# Editing a minibinder against an ASCH domain-containing protein

The target, an ASCH domain-containing protein, offers its binder a surface made of a long β-strand, the loops at either end and some neighbouring segments. A 69-residue minibinder covers this surface with a strand of its own, flanked by loops and a helix.

Target sequence: MSAHAIFDLAPLGSIVSWSDATPQPPERHKKKLSAWKTRNSQGRLIRKHGERTTGSYVARPDFTIHEGDFGGNGTIIVRIHRTFSVDSELIFNVLERPRTGSVRIFDRAGEYAELVHLAEDREAAEAWLKRHGYPNAVLDEVTANEVAADVIEGRAAA

Starting binder sequence: QKNYETYIVTVFPKGTPLGSGLRVIFPMPVSNEVKEELAEKAKTLSYEEASKLAEKLKKLNLEEYLKEQ

The two are predicted to dock like this:
Amino acid sequence: MSAHAIFDLAPLGSIVSWSDATPQPPERHKKKLSAWKTRNSQGRLIRKHGERTTGSYVARPDFTIHEGDFGGNGTIIVRIHRTFSVDSELIFNVLERPRTGSVRIFDRAGEYAELVHLAEDREAAEAWLKRHGYPNAVLDEVTANEVAADVIEGRAAA
Amino acid sequence: QKNYETYIVTVFPKGTPLGSGLRVIFPMPVSNEVKEELAEKAKTLSYEEASKLAEKLKKLNLEEYLKEQ
């Protein structure tokens, strides 16, 4: 899929991969392998921003992927996000879609909301929020109608 | 340019809620090697050390950070 197709078709909370379609370098070539893994990785789709105009400037649509969290003893110390414009030349795939009954937790309402957690149900979502500091959080349930629409429109058959 | 990528590194000093992390935006890709180093350091960082790391990352571009490895 193109980056533009991810922006248009992939639901927030999907696991998305990106690739430059090159073979993985040998493990002994550490710098080459590290650069390759930058262009060939995956994460959870957490945000989409449409085209924006501020005065004479027009920002292209983009999307953000949560690549990983790092820390110890159940505490997150470092979080990595990656943003791609829709004009990215990388090849994308949807590896997994949110399941019916899952609950998206956004940090806020509106255009600049980010998905901060995908809970398996509403009870889990509410429990997660009690442990985390998101005072403006918005919950959004993945419905059977949403999943059925994805299948009918061919988006689920990635 | 229209074809762009950014990396956002958020650092959470110990006891910081996830919504209150120190966010650092890089105009260049953060390598997997840098991510692995951050993950290893994160296992042992105190609040003060994590705050200093966040400030260092805010002021460094990716190239300078790699040179100091």

Every structure and binding effect here is computed, not measured. Each candidate edits the best design so far, initially the starting binder, and is compared with it.

## Candidate 1

What follows from changing glutamate 5 to lysine in the binder's first strand? The candidate is a poorer predicted binder. Glu5 forms a salt bridge with the target's Arg82 and rests against its Phe84. The variant cannot be placed reliably, but a positive charge beside that arginine plausibly turns attraction into repulsion.

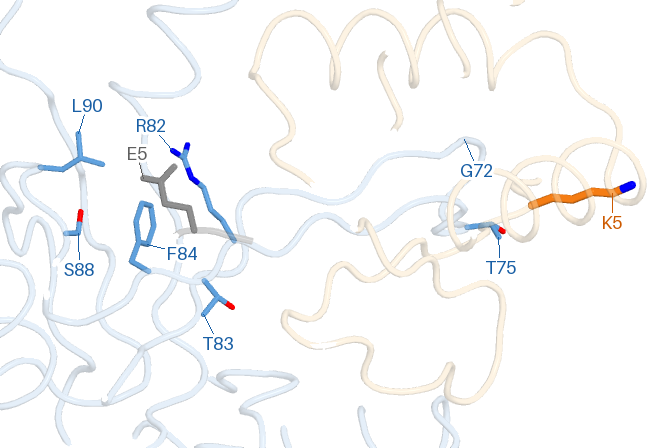
Glutamate 5 to lysine, overlaid on the earlier pose, with the old side chain gray, the new one orange and target residues, including Arg82 and Phe84, blue. Throughout, dashed lines are the polar contacts of just the one model drawn; only those that persist from model to model count as bonds in the text.

## Candidate 2

How does a binder loop take the edit of leucine 18 to phenylalanine? It is predicted to diminish binding. Leu18 nestles against the target's Ile76, His132 and Tyr134. A rigid ring may fit there less easily than a flexible side chain, although the new arrangement is uncertain.

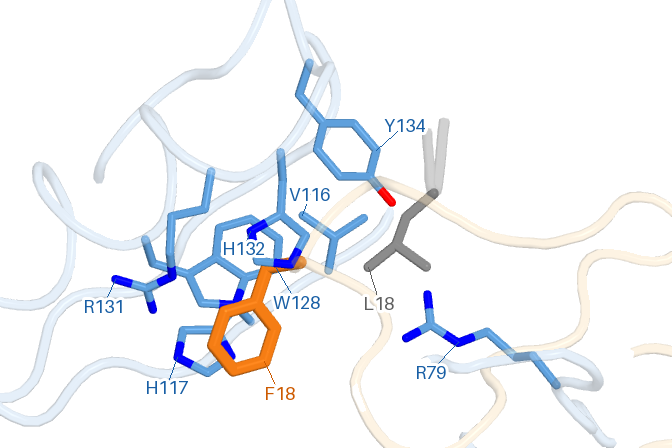
Leucine 18 to phenylalanine, overlaid on the earlier pose near the target's Trp128, His132 and Tyr134.

## Candidate 3

What about isoleucine 8 to valine, glutamate 33 to glutamine and lysine 35 to glutamate? This is expected to be a weaker binder, with no dependable placement. The binder's Ile8 pairs with the target's His81, and the backbone of its Glu33 bonds to the target's Ser34. Its Lys35 forms a salt bridge with the target's Glu67, so the charge reversal is a suspect, though it is not tested alone.

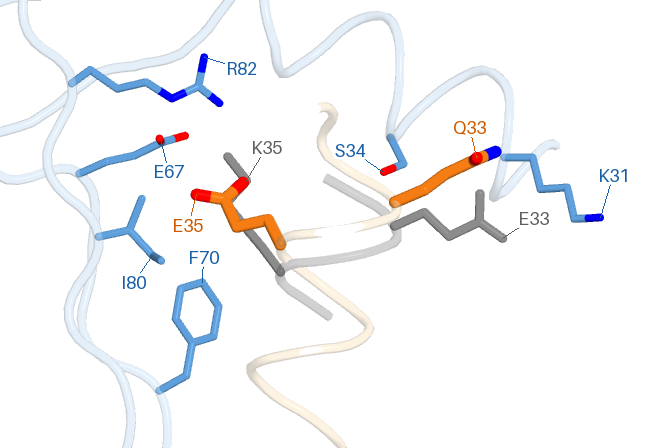
Lysine 35 to glutamate and glutamate 33 to glutamine, with the target's Ser34, Glu67 and Phe70.

## Candidate 4

Where do tyrosine 4 to leucine, phenylalanine 12 to asparagine and arginine 23 to leucine lead? They give a poorer predicted binder, whose position is unresolved. Tyr4 hydrogen-bonds to the target's Asp62, Phe12 lies against the target's Ile76 and Ile77, and Arg23 pairs with the target's Glu114. The edits remove a hydroxyl, both rings and a charge, and any of these losses could matter.

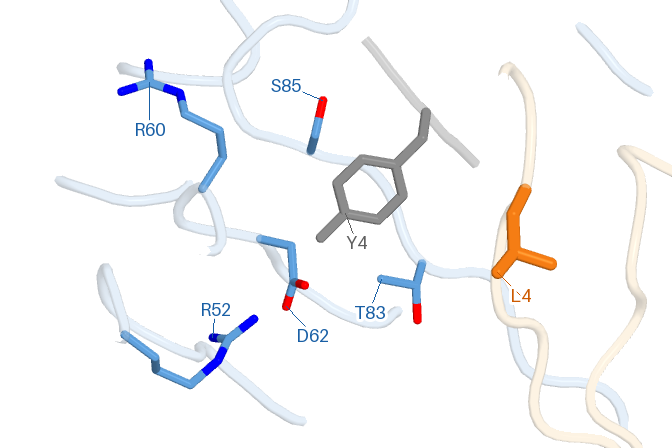
Tyrosine 4 to leucine, overlaid on the earlier pose beside the target's Asp62 and Ser85.

## Candidate 5

What happens with phenylalanine 12 to histidine, just beyond the binder's first strand? Binding is predicted to diminish. Phe12 covers the target's Ile76, Ile77 and Arg79, and its backbone pairs with that Ile77. The variant's contacts are unknown, but a smaller, more polar ring probably suits this largely greasy patch less well.

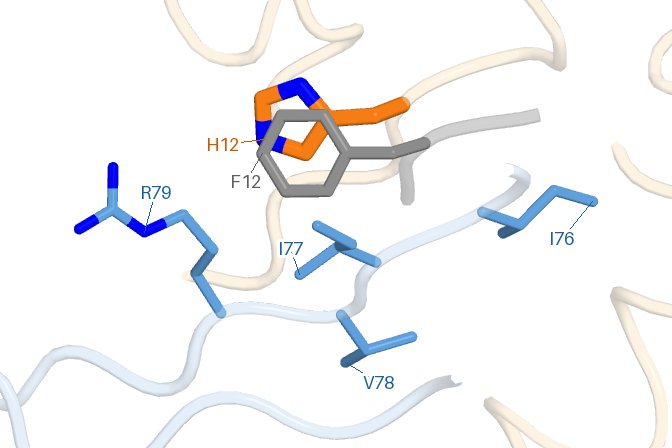
Phenylalanine 12 to histidine, with the target's Ile76, Ile77 and Arg79.

## Candidate 6

How do threonine 10 to serine, alanine 39 to leucine and alanine 42 to serine fare together? The result is expected to be a weaker binder. Thr10 pairs by its backbone with the target's Arg79, while the binder's helical Ala39 and Ala42 meet the target's Phe70 and Ile77, respectively. Added bulk or polarity could disturb the helix's fit, but no trustworthy model shows this.

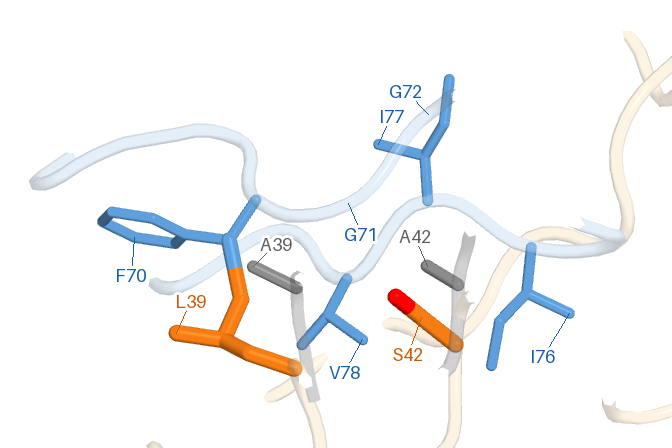
Alanine 42 to serine and alanine 39 to leucine, near the target's Phe70, Ile77 and Val78.

## Candidate 7

What comes of tyrosine 4 to glycine, glutamate 5 to isoleucine and serine 31 to glycine? Predicted binding is about the same, and the edits are not kept. The binder's Ser31 only grazes the target, but Tyr4 and Glu5 bond to the target's Asp62 and Arg82. Those side-chain bonds may therefore be dispensable, although the variant's placement is too doubtful to explain the tie.

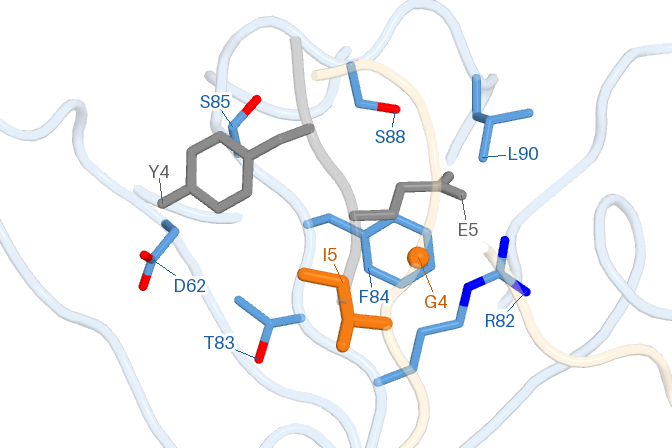
Tyrosine 4 to glycine and glutamate 5 to isoleucine, overlaid on the earlier pose near the target's Asp62, Arg82 and Phe84.

## Candidate 8

What does threonine 10 to leucine do in the binder's first strand? It makes a poorer predicted binder, with an uncertain pose. Thr10 holds the target's Arg79 through the backbone, which leucine could also do. Threonine branches at its β-carbon, a shape that favors strands, so it may support the pairing better than leucine or serine.

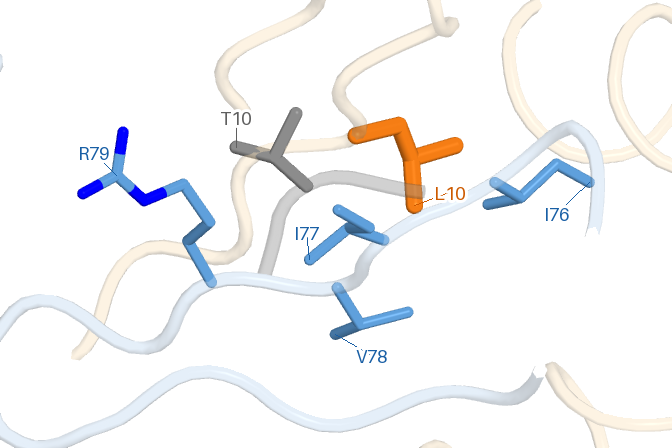
Threonine 10 to leucine, beside the target's Val78 and Arg79.

## Candidate 9

How does leucine 18 to glutamine compare? Predicted binding is essentially unchanged, so leucine stays. Gln18 keeps contact with the target's His132 and Tyr134, gives up the target's Ile76 and hydrogen-bonds to the target's Arg79. Elsewhere, the binder's Tyr4 gains a bond to the backbone of the target's Arg60. Polar gains seem to offset the lost nonpolar contact, suggesting that shape matters more than greasiness at position 18.

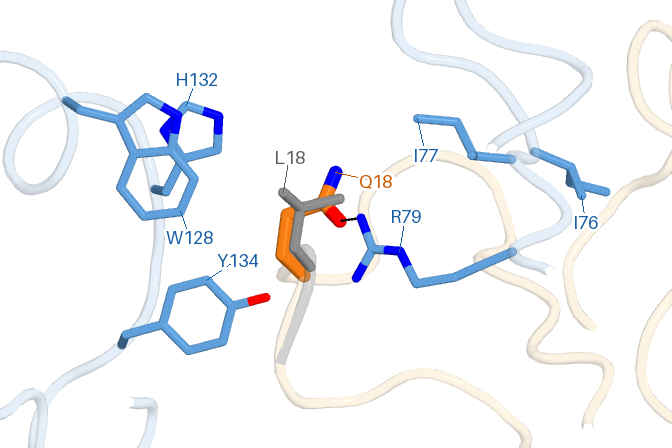
Leucine 18 to glutamine, among the target's Ile76, Arg79, His132 and Tyr134.

## Candidate 10

What is the effect of alanine 39 to tyrosine in the binder's first helix? The candidate is expected to be a weaker binder. Ala39 sets just a methyl group against the target's Phe70. Tyrosine may be too large for that space, as leucine may have been, though neither variant settles into a credible position.

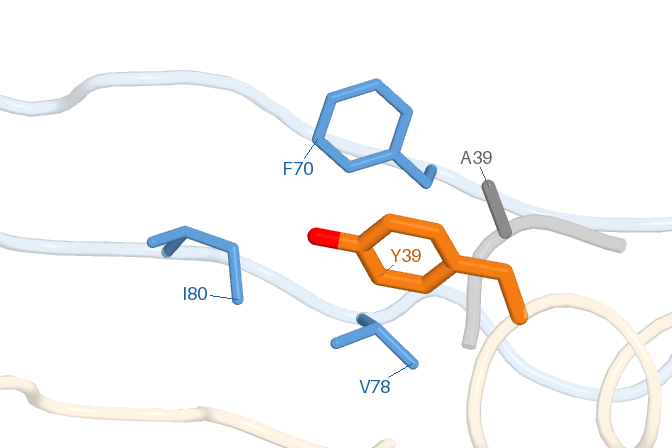
Alanine 39 to tyrosine, with the target's Phe70, Val78 and Ile80.

## Candidate 11

And valine 9 to asparagine, phenylalanine 12 to methionine and lysine 43 to leucine? Together they are predicted to diminish binding, and the pose is unclear. The binder's Val9 rests on the target's Ile80, while its Lys43 just brushes the target's Gly71. A polar amide at position 9 and the missing ring at position 12 could each weaken nonpolar contact with the target's strand.

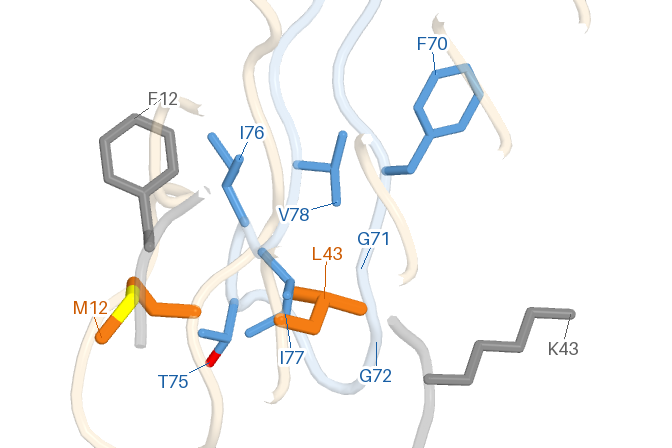
Phenylalanine 12 to methionine and lysine 43 to leucine, overlaid on the earlier pose near the target's Gly71, Ile76 and Ile77.

## Candidate 12

What results from glutamate 5 to glutamine, phenylalanine 12 to glycine and arginine 23 to isoleucine? This is a poorer predicted binder that cannot be positioned with certainty. It gives up the charges that pair with the target's Arg82 and Glu114, along with the ring beside the target's Ile76. Candidate 5 makes the ring a reasonable suspect, but the effects cannot be separated.

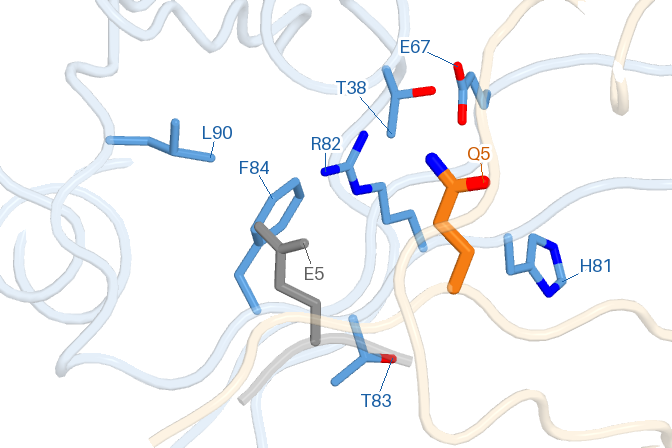
Glutamate 5 to glutamine, overlaid on the earlier pose beside the target's Arg82 and Phe84.

## Candidate 13

How does the binder respond to threonine 6 to lysine, valine 24 to proline and glutamate 33 to aspartate? It is expected to be a weaker binder. Thr6 and Glu33 bond through their backbones to the target's Thr83 and Ser34, respectively, and Val24 has no lasting target contact. With no reliable model, one guess is that proline, lacking a backbone NH, upsets the binder's second strand.

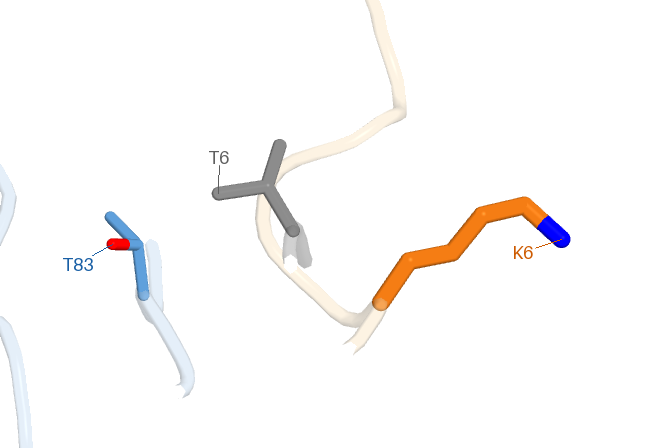
Threonine 6 to lysine, beside the target's Thr83.

## Candidate 14

What do asparagine 3 to histidine, threonine 10 to serine and alanine 42 to valine bring? They are predicted to diminish binding, leaving the placement in doubt. Asn3 and Ala42 sit against the target's Asp87 and Ile77, respectively, and both grow larger. Crowding is possible, as is weaker strand support from the binder's Ser10.

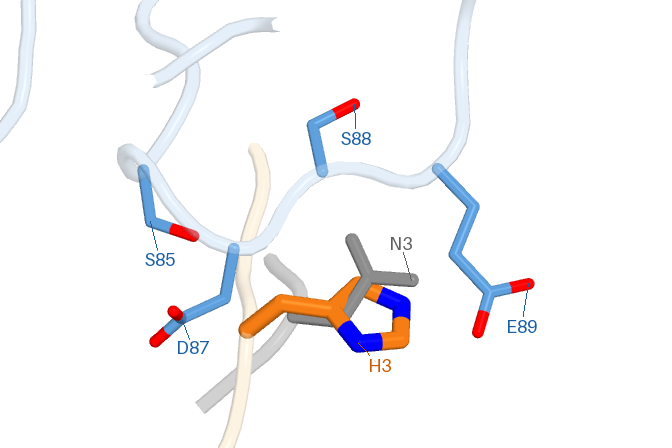
Asparagine 3 to histidine, near the target's Asp87, Ser88 and Glu89.

## Candidate 15

What about threonine 6 to isoleucine, phenylalanine 12 to alanine and lysine 43 to arginine? The candidate is a poorer predicted binder, without a convincing pose. Isoleucine keeps the β-branch opposite the target's Thr83, and arginine keeps the charge near the target's Gly71. Alanine, however, can cover little of the target's Ile76 and Ile77, which may be the greater cost.

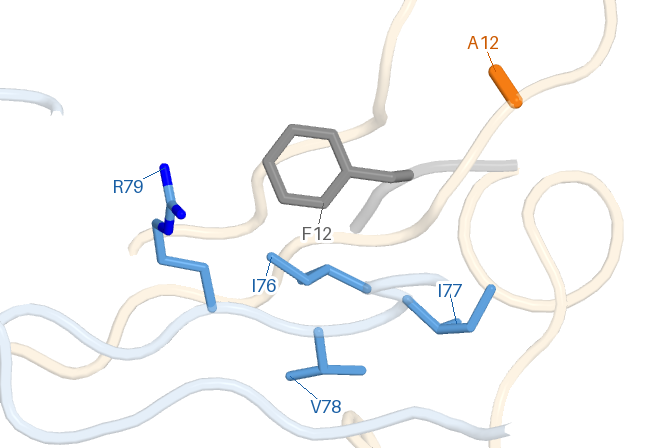
Phenylalanine 12 to alanine, overlaid on the earlier pose with the target's Ile76, Ile77 and Arg79.

## Candidate 16

Where do threonine 6 to histidine, valine 11 to isoleucine and alanine 39 to valine lead? They give a far better predicted binder, which becomes the best design so far.

The binder's His6 keeps the backbone pairing with the target's Thr83 and adds close contact and a further hydrogen bond to it. Val39 touches the target's Phe70, as alanine did, and also reaches the target's Ile77 and Val78. Compact valine may fill a space too tight for tyrosine. Ile11, like the valine before it, only skims the target's Ile77.

Elsewhere, the binder's Lys43 comes to rest on the target's Ile77, while its Tyr4 loses the target's Asp62 and its backbone pairing with the target's Ser85. The gain belongs to the edits as a group.

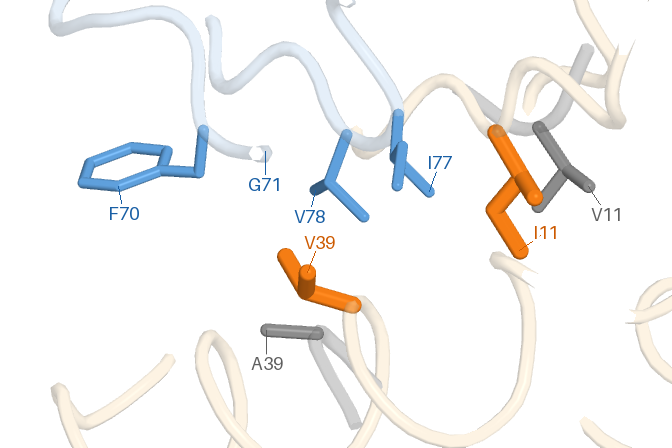
Alanine 39 to valine and valine 11 to isoleucine, with the old binder overlaid on the new pose near the target's Phe70, Ile77 and Val78.

## Candidate 17

What follows from asparagine 3 to glycine, alanine 42 to glycine and serine 51 to alanine? This is expected to be a stronger binder, and the edits are carried forward. Before and after, binder position 3 only grazes the region around the target's Ser88, position 42 skims the target's Ile77, and position 51 stays clear. However, the binder's Tyr4 recovers its contacts with the target's Asp62 and Ser85. A flexible glycine next door might allow this, though no edit is tested alone.

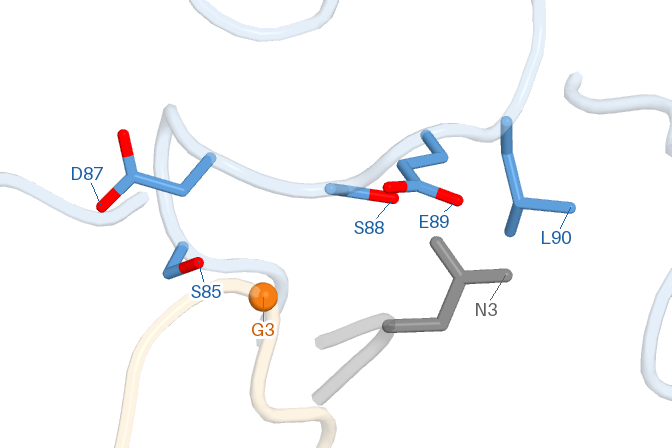
Asparagine 3 to glycine, near the target's Ser85, Asp87 and Ser88.

## Candidate 18

What does isoleucine 25 to leucine do in the binder's second strand? It is predicted to boost binding, and the candidate becomes the best design so far. Neither side chain holds on to the target, so direct contact does not explain the gain.

A shift within the binder may be responsible. Its Glu68 gains a salt bridge with the target's Lys31, and its His6 and Val39 settle against the target's Thr83 and Gly71, respectively. Meanwhile its Tyr4 and Ile8 give up some contact with the target.

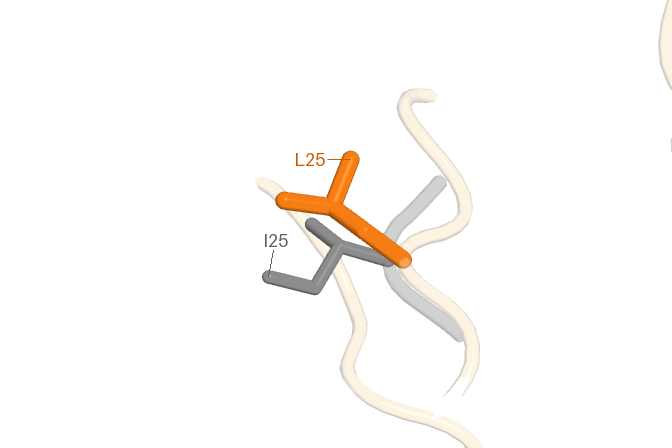
Isoleucine 25 to leucine, with no target residue close enough to be drawn.

## Candidate 19

How do lysine 2 to leucine, leucine 18 to arginine and arginine 23 to histidine fare? They make a poorer predicted binder and are dropped. Binder positions 2 and 23 lose their salt bridges with the target's Glu89 and Glu114. Arg18 keeps the target's His132 but leaves the target's Ile76 and Tyr134 for its Arg131, touching that residue and bonding to its backbone.

The binder's Glu68 also releases the target's Lys31, though its Val39 gains the target's Ile77. The lost charge pairs and hydrophobic contact probably outweigh the additions.

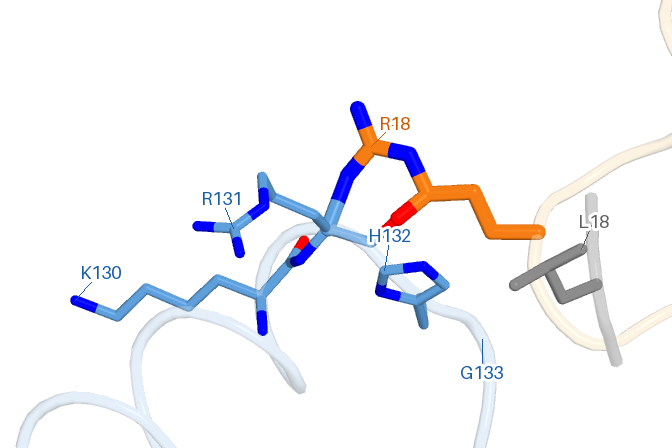
Leucine 18 to arginine, with the old binder overlaid on the new pose beside the target's Arg131 and His132.

## The resulting design

Candidate 18 is the best overall and carries the edits of candidates 16, 17 and 18. It is a far better predicted binder than the start, and its interface is modelled with confidence.

Final sequence: QKGYEHYIVTIFPKGTPLGSGLRVLFPMPVSNEVKEELVEKGKTLSYEEAAKLAEKLKKLNLEEYLKEQ

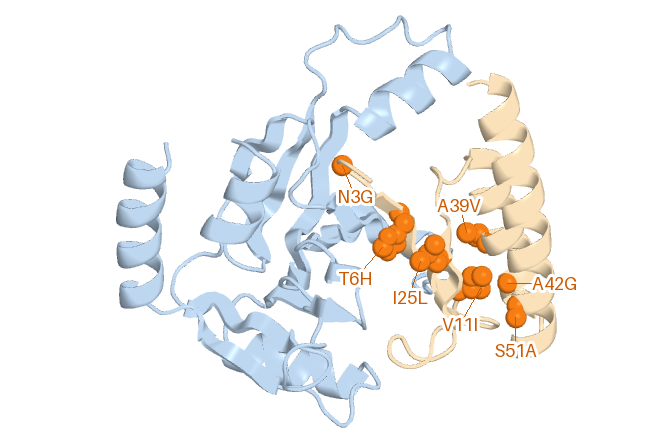
The whole final complex, with the target pale blue, the binder pale orange and side chains that differ from the start as orange spheres.

## What this target wants from a binder

The predictions favor extending the target's sheet. Binder residues 4, 6, 8, 10 and 12 pair through their backbones with the target's Ser85, Thr83, His81, Arg79 and Ile77, respectively. Along this stretch they favor phenylalanine at position 12 and threonine at position 10. Histidine at position 6 is favored as part of a group of edits.

The target's Phe70 and Val78 appear to suit a compact nonpolar residue, such as valine, at binder position 39. Position 18, against the target's His132 and Tyr134, accepts leucine or glutamine. Away from the interface, leucine is favored over isoleucine at position 25.

Complementary charges complete the modelled interface: the binder's Lys2, Glu5, Arg23 and Glu68 meet the target's Glu89, Arg82, Glu114 and Lys31, respectively, though none of these pairs is shown to be essential. The clearest things to avoid, each predicted to weaken binding on its own, are lysine at binder position 5, leucine at 10, histidine at 12, phenylalanine at 18 and tyrosine at 39.